Student: The target is thiamine phosphate synthase from Sphingobacterium: MIVIISEQVVENEIETMRQLLQHDILLHIRRPFISPSEFESFTKELGTEYLDRLVVHQQHALAVKVGISRLHFNSSDRKNGLHLKYQETSTCSTSTHSIAEFNSLGAYWSYAFLSPIYPSISKQGYGLGNAVLKDLPQRTNHSCKLIALGGIHKDIIQEALDAGADDVAMLGSIWQAKDPVSYLESCLSKVEL

The starting design is a 63-residue minibinder: MSDKEYKELNEIYLFIKKLFEKLGGGNMTFEEFFEEAEKERDPNYSLEEWKEIAKLVYDEYPI

The predicted pose of the binder on its target:
């Protein structure tokens, strides 16, 4: 199971993340304008015992320098080849937004997000038209793990796995919960590895 | 860039991201989205700089 951190700093986030990391998860660190010094402070505060479970979206060169071997490259990064210089040092993941895009990925990628799997809840209901759950039966690529992302919450994890996802990633449902750690624990009880 | 510049850009990113979500996310073209986003431009940023951040918000949706 994968947890993606909030783009906004959350109260007590370091302690919460350390508690989440007591479970067998990957933690995706995505903050588009994180500075080099903030990145270093963040990884130091989390603790060096967790570095092999962090997946870094920004500051890739610095991540490798401090001992992180898991890097994420979004669709634009992948199309621009930004991952190529990390082939020998890192385990890489990427993002896809259609089953055709996912099917086109080579075996280089350890896993990829397929998003949005479910419509996000929106007050106006627009911006949700490309939920891709229905397209999962068209999967032909099994050399890369498929990670369902977008609208994932505890009551639908099994549906995503039954539809053909290898695992799930969560963002909003975790960080909007009153207790993110207890929420993750309830989600893990619904997933047999 | 300096830590101050990263912090300032992060604040602008989160502001524009909130606007993007309020307007309904990816259901618009970038041109339609930016037409609204430029109305909220911080005078300390050029239109080009503001557009670059708005483009980042637009292109990274969804993750």
């Amino acid at each position: 199971m994968i947890v993606i951190i909030s783009e906004q700093v959350v109260e007590n986030e370091i302690e919460t993340m350390r508690q989440l990391l007591q479970h067998d998860i990957l933690l995706h660190i995505r903050r588009p304008f994180i500075s080099p010094s903030e990145f270093e402070s963040f990884t130091k505060e989390l603790g060096t015992e967790y570095l092999d479970r962090l997946v870094v979206h920004q500051q890739h060169a610095l991540a490798v320098k401090v001992g992180i071997s898991r890097l994420h490259f979004n669709s634009s990064d992948r199309k621009n080849g930004l991952h190529l210089k990390y082939q020998e040092t890192s385990t890489c993941s990427t993002s896809t937004h259609s089953i055709a895009e996912f099917n086109s990925l080579g075996a280089y990628w350890s896993y990829a997000f397929l998003s949005p799997i479910y419509p996000s809840i929106s007050k106006q209901g627009y911006g949700l038209g490309n939920a891709v759950l229905k397209d999962l039966p068209q999967r032909t690529n099994h050399s890369c793990k498929l990670i369902a992302l977008g609208g994932i919450h505890k009551d639908i994890i099994q549906e995503a796995l039954d539809a053909g996802a290898d695992d799930v990633a969560m963002l909003g449902s975790i960080w909007q919960a009153k207790d993110p750690v207890s929420y993750l624990e309830s989600c893990l009880s619904k997933v047999e590895l | 860039m300096s830590d101050k510049e990263y912090k300032e850009l992060n604040e602008i990113y989160l502001f524009i991201k909130k606007l993007f979500e309020k307007l309904g996310g990816g259901n618009m073209t970038f041109e339609e989205f930016f037409e609204e986003a430029e109305k909220e431009r911080d005078p300390n940023y050029s239109l080009e700089e503001w557009k670059e951040i708005a483009k980042l918000v637009y292109d990274e949706y969804p993750i």

How does it sit?

Tutor: All structures and binding effects here are computed predictions, not measurements. The binder's first helix lies along an exposed target loop, surrounding target F33 with help from helix 3. The binder's tail reaches target H97, F113 and L149.

Student: In helix 1, N10 touches target F33, while F20 makes no steady contact. Is the effect of N10R with F20Y positive, negative, or null?

Tutor: Positive, by prediction, so this mutant becomes the reference. R10 adds a hydrogen bond to target F33's backbone and a salt bridge to target E38. Y20 stays unengaged, so arginine seems the likelier contributor, though neither swap is isolated.

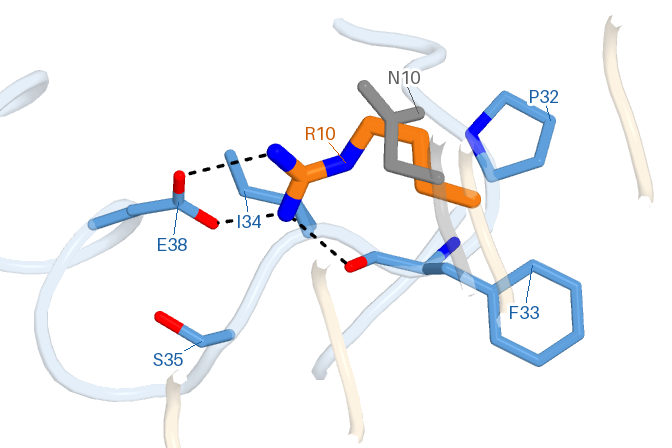
N10R beside target F33 and E38, with the old side chain gray, the new orange and the target blue. These views use one predicted model apiece and draw its polar contacts as dashes; the text goes by what most predictions agree on, which may be fewer bonds.

Student: Helix 1's D3 hydrogen-bonds to target S35 and S37, and R10 pairs with target E38. Can I order D3K with R10Y without losing binding?

Tutor: No, predicted binding drops sharply. No reliable pose emerges, perhaps because both polar attachments are disrupted together.

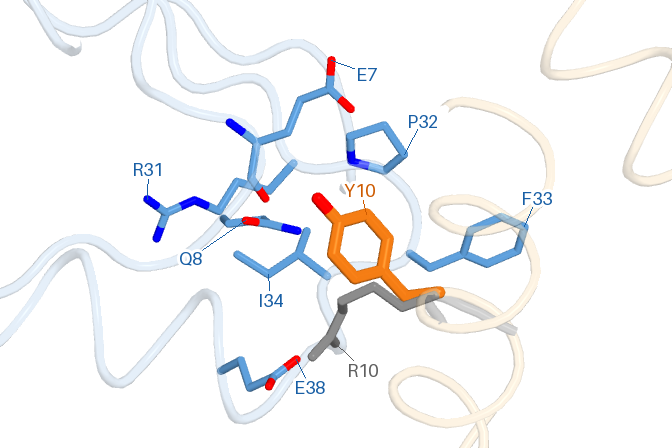
R10Y overlaid on the reference pose, near target F33 and E38.

Student: Helix 1's Y13 hydrogen-bonds to target R30, and the tail's I63 rests against target R30 and L149. Your verdict on Y13M with I63L: help, hindrance, or neither?

Tutor: A predicted hindrance. L63 keeps that packing and adds target I4, but M13 loses target R30 and P32, suggesting tyrosine's hydroxyl and ring are missed.

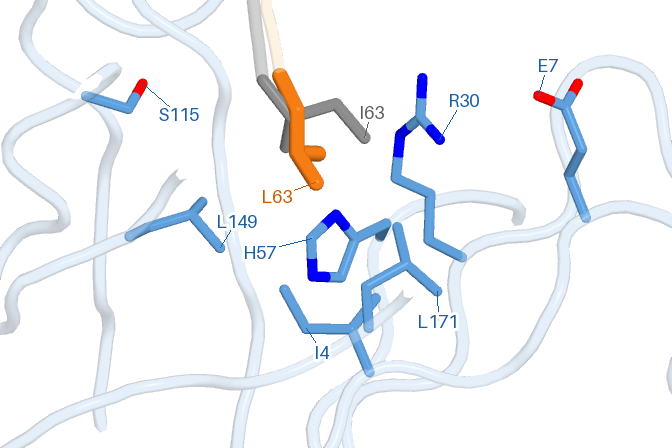
I63L among target I4, R30 and L149.

Student: Helix 3's L56 touches target F33, and I63 also bonds through backbone to target S95 and S115. What does L56R with I63N do to affinity?

Tutor: Lowers it, as modelled. R56 still meets target F33, but N63 retains only target L149. A polar amide may suit that largely greasy pocket poorly.

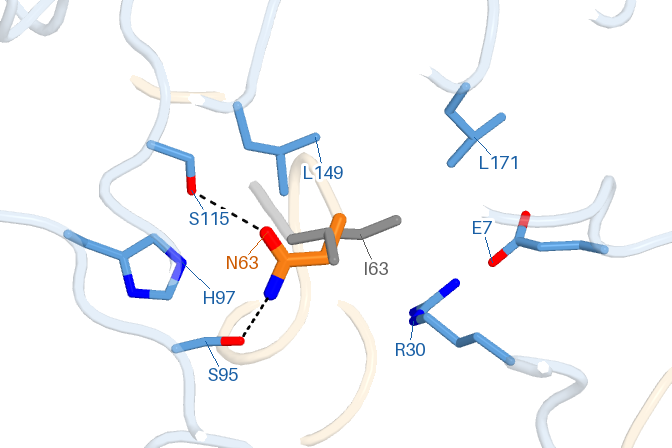
I63N near target R30, S95 and L149.

Student: L9 and R10, on helix 1, both lean on target F33. What would you anticipate from L9F with R10Y?

Tutor: A steep predicted decline, with no trustworthy pose. R10Y recurs here, casting suspicion on the missing arginine.

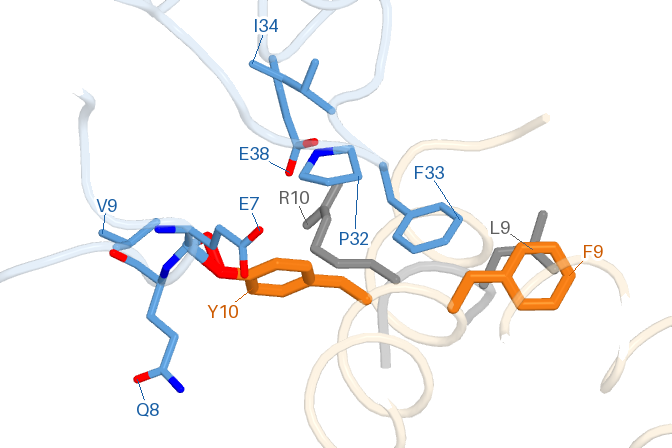
R10Y and L9F around target F33 and E38.

Student: Helix 1's Y6 covers target F33 through P36, beside R10's salt bridge. Is Y6V with R10I positive, negative, or null?

Tutor: Strongly negative in the prediction, again without a dependable pose. Short, branched side chains probably replace neither the ring's breadth nor arginine's charge.

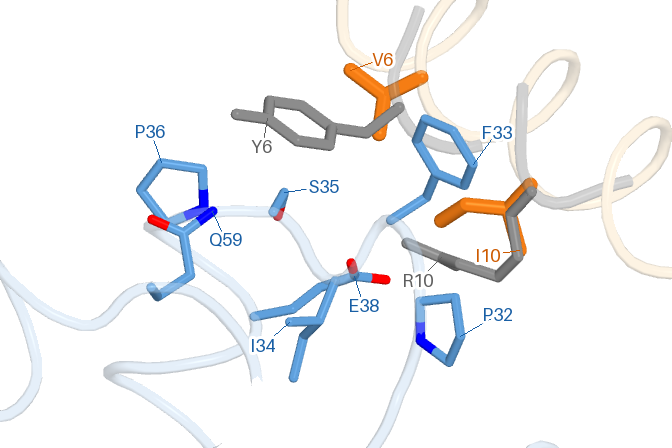
Y6V and R10I overlaid on the reference pose, along target F33 through P36.

Student: Y6 covers that loop, and the tail's P62 touches target H97 and P116. Can I safely order Y6T with P62M?

Tutor: No, binding is expected to fall greatly. M62 preserves proline's contacts, whereas T6 loses target I34 and P36, pointing to reduced loop coverage.

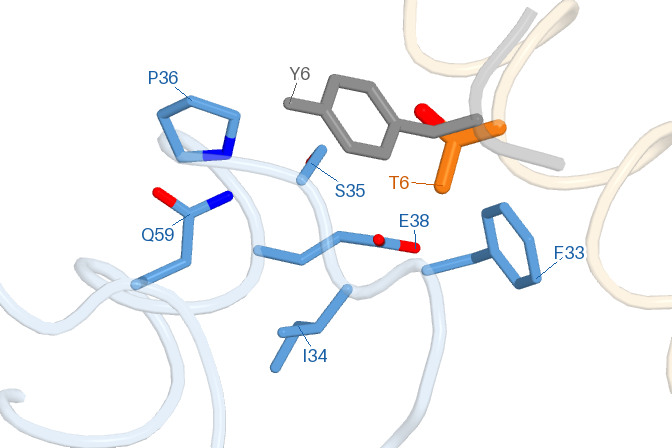
Y6T beside target F33, I34, S35 and P36.

Student: G26, in a binder loop, grazes target N130. Helix 3's E60 salt-bridges target R30 and hydrogen-bonds to target N74. Is G26L with E60K a help or a hindrance?

Tutor: A hindrance, as computed. L26 reaches target H97, and K60 touches target F33 and makes a backbone bond with target R30. The salt bridge is gone, though, so charge reversal may be the cost.

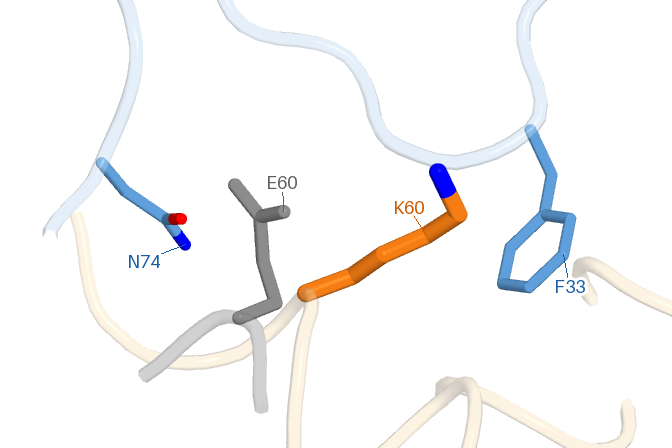
E60K near target F33 and N74, with the old binder overlaid on the new pose.

Student: In the reference, the tail's Y61 hydrogen-bonds to target E7 and R30, while Y6 spans the target loop. What does Y6M with Y61R do?

Tutor: It lowers predicted affinity substantially. M6 reaches only target F33 and S35, and R61 makes just a backbone bond with target H97. Either missing ring could matter.

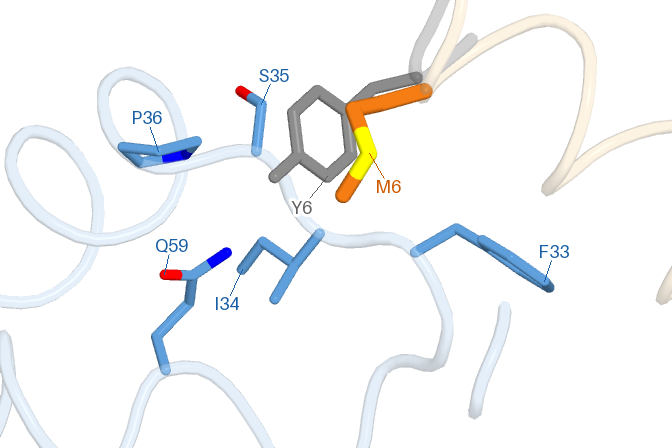
Y6M against target F33 through P36.

Student: Y13 bonds to target R30, and I63 nestles against target L149. What would you expect from Y13H with I63T?

Tutor: A decline in modelled binding. The pose shifts, H13 keeps its packing without the bond, and T63 merely brushes target S120. Histidine may be too short, and threonine too polar.

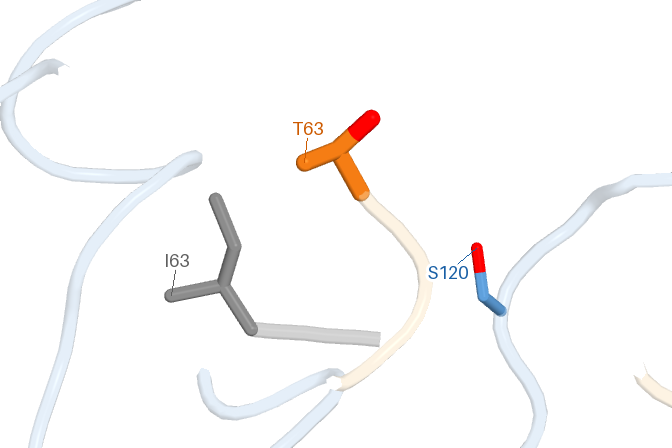
I63T near target S120, with the old binder overlaid on the new pose.

Student: Helix 1's L14 touches target Q8, and I63 occupies its pocket. Is L14S with I63M positive, negative, or null?

Tutor: Essentially null, by prediction, so the reference stays. S14 hardly reaches target Q8, while M63 contacts target I4, R30 and L149. Both swaps may be tolerated, or their effects may cancel.

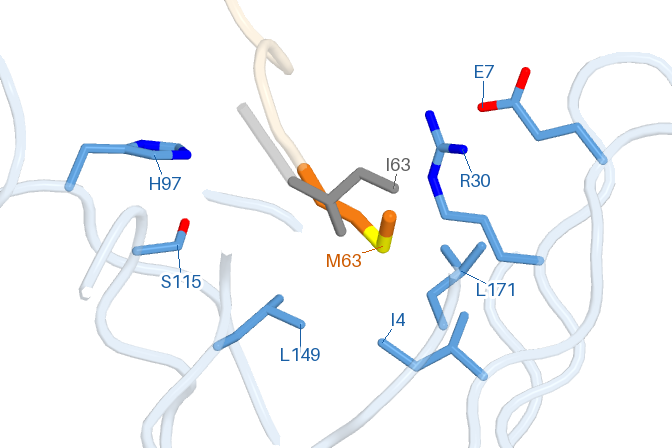
I63M among target I4, R30 and L149.

Student: D3 holds target S35 and S37, and R10 holds target F33 and E38. Can I order D3Q with R10L without worry?

Tutor: No, expect much weaker binding. The pose moves, Q3 finds no steady partner, and L10 only skims the target. Those polar bonds plausibly help position the helix.

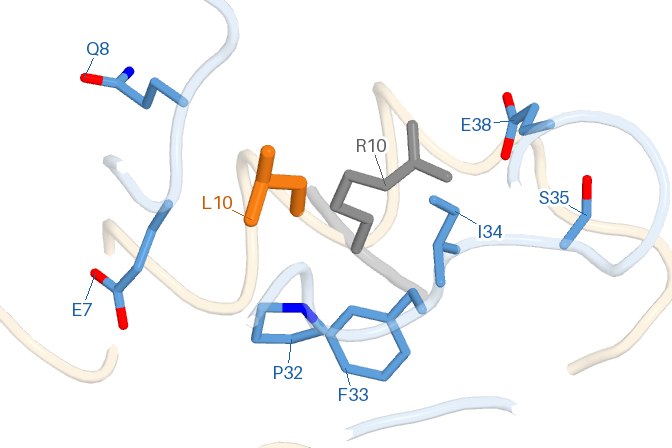
R10L near target P32, F33 and E38.

Student: R10 and E60 pair with target E38 and R30, respectively. Your verdict on R10H with E60K?

Tutor: A major predicted hindrance. Both pairings vanish, although K60 finds target D77. Histidine, shorter and mostly neutral, probably cannot stand in for arginine.

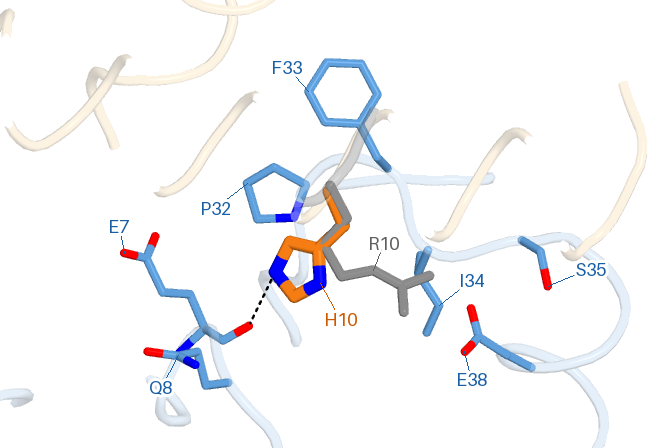
R10H beside target F33 and E38.

Student: L9 contacts target F33, and I63 contacts target R30 and L149. What does L9Y with I63V do to affinity?

Tutor: Raises it, in the prediction, making this mutant the reference. Y9 stays against target F33, while V63 adds target I4 and F113, with backbone bonds to target S95 and H97. Smaller valine may seat better, but the credit cannot be divided between the swaps.

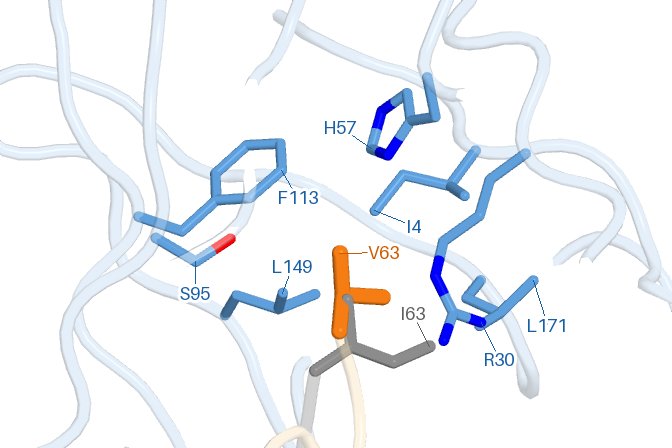
I63V among target I4, R30, F113 and L149.

Student: Y6 now hydrogen-bonds to target Q59 besides covering the loop, and Y9 touches target F33. What would you anticipate from Y6R with Y9W?

Tutor: A large computed decline. W9 keeps its contact. R6 bonds to target I34's backbone but loses target P36 and Q59, suggesting that a flexible chain substitutes poorly for the ring.

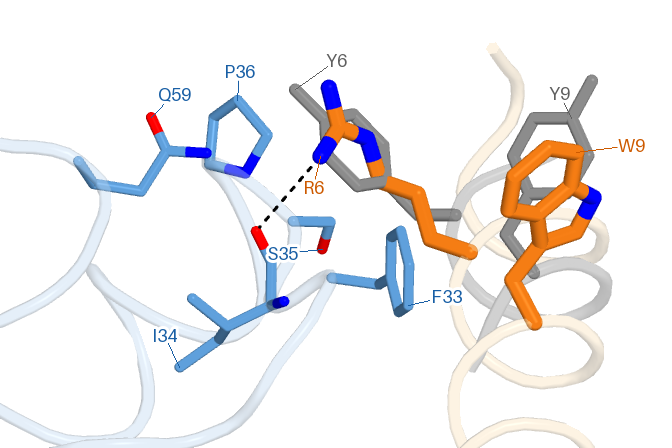
Y6R and Y9W near target F33, P36 and Q59.

Student: Y6 lies across target F33 through P36, and G26 skims target L128 through N130. Is Y6P with G26P positive, negative, or null?

Tutor: Very negative, as modelled. P26 engages target N130, but P6 touches only target S35, and D3 loses target S37. Proline offers less surface and may also distort the helix.

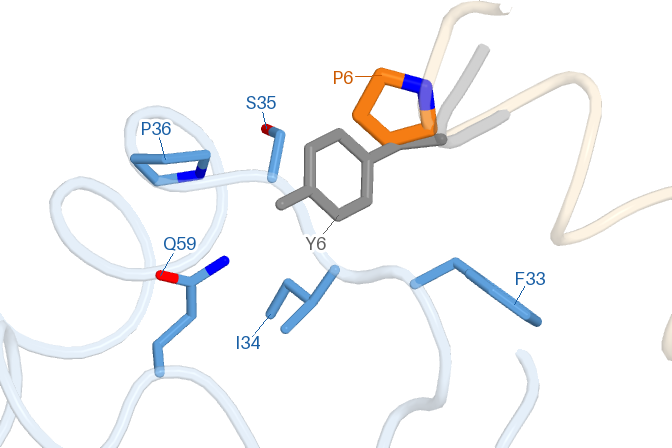
Y6P beside target F33, S35 and P36.

Student: Y6 has those same loop contacts, while Y61 now meets target H97 and L128. Can I order Y6T with Y61D without losing binding?

Tutor: No, predicted binding falls steeply. Without a credible pose, contacts cannot explain it, though it fits the other mutants lacking Y6.

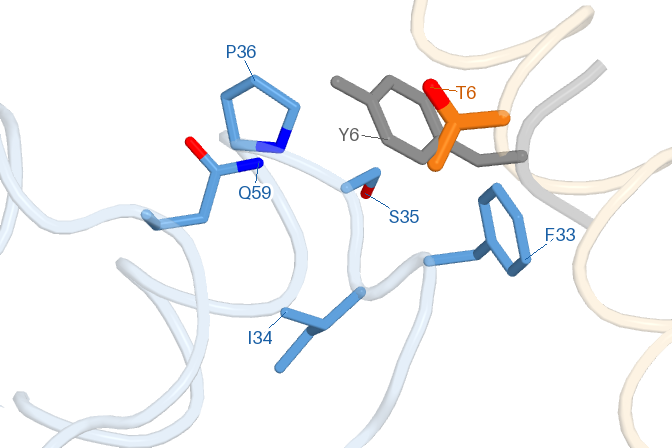
Y6T with target F33, P36 and Q59.

Student: Which design comes out best?

Tutor: The one carrying L9Y, N10R, F20Y and I63V, predicted to bind far better than the start, with a confidently modelled interface: MSDKEYKEYREIYLFIKKLYEKLGGGNMTFEEFFEEAEKERDPNYSLEEWKEIAKLVYDEYPV

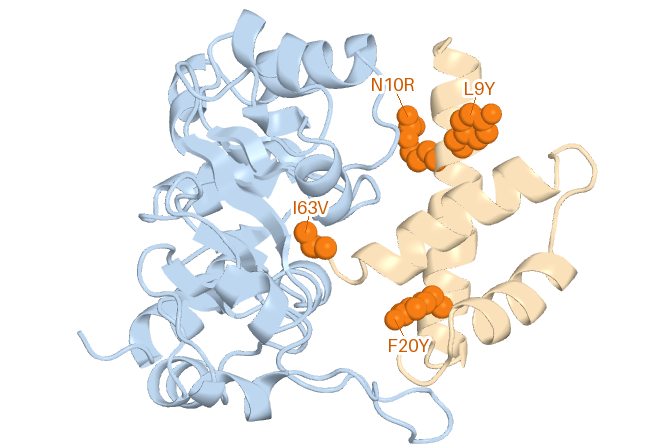
The final complex, with the target pale blue, the binder pale orange and side chains that differ from the start as orange spheres.

Student: So what does this target want from a binder?

Tutor: The predictions favor surrounding target F33 with the binder's Y6, Y9 and Y13, backed by I53 and L56. They also favor polar attachments around that patch: D3 to target S37, R10 to target E38 and the F33 backbone, and Y13 to target E7 and R30. At binder position 63, a nonpolar side chain suits the pocket by target I4, F113 and L149, with valine in the best design.

Above all, avoid replacing Y6 or R10, since every mutant losing either is predicted to fare far worse. Be wary too of replacing D3 or Y13, putting lysine at binder position 60, or making position 63 polar. Because the swaps come in pairs, each of these preferences remains an inference.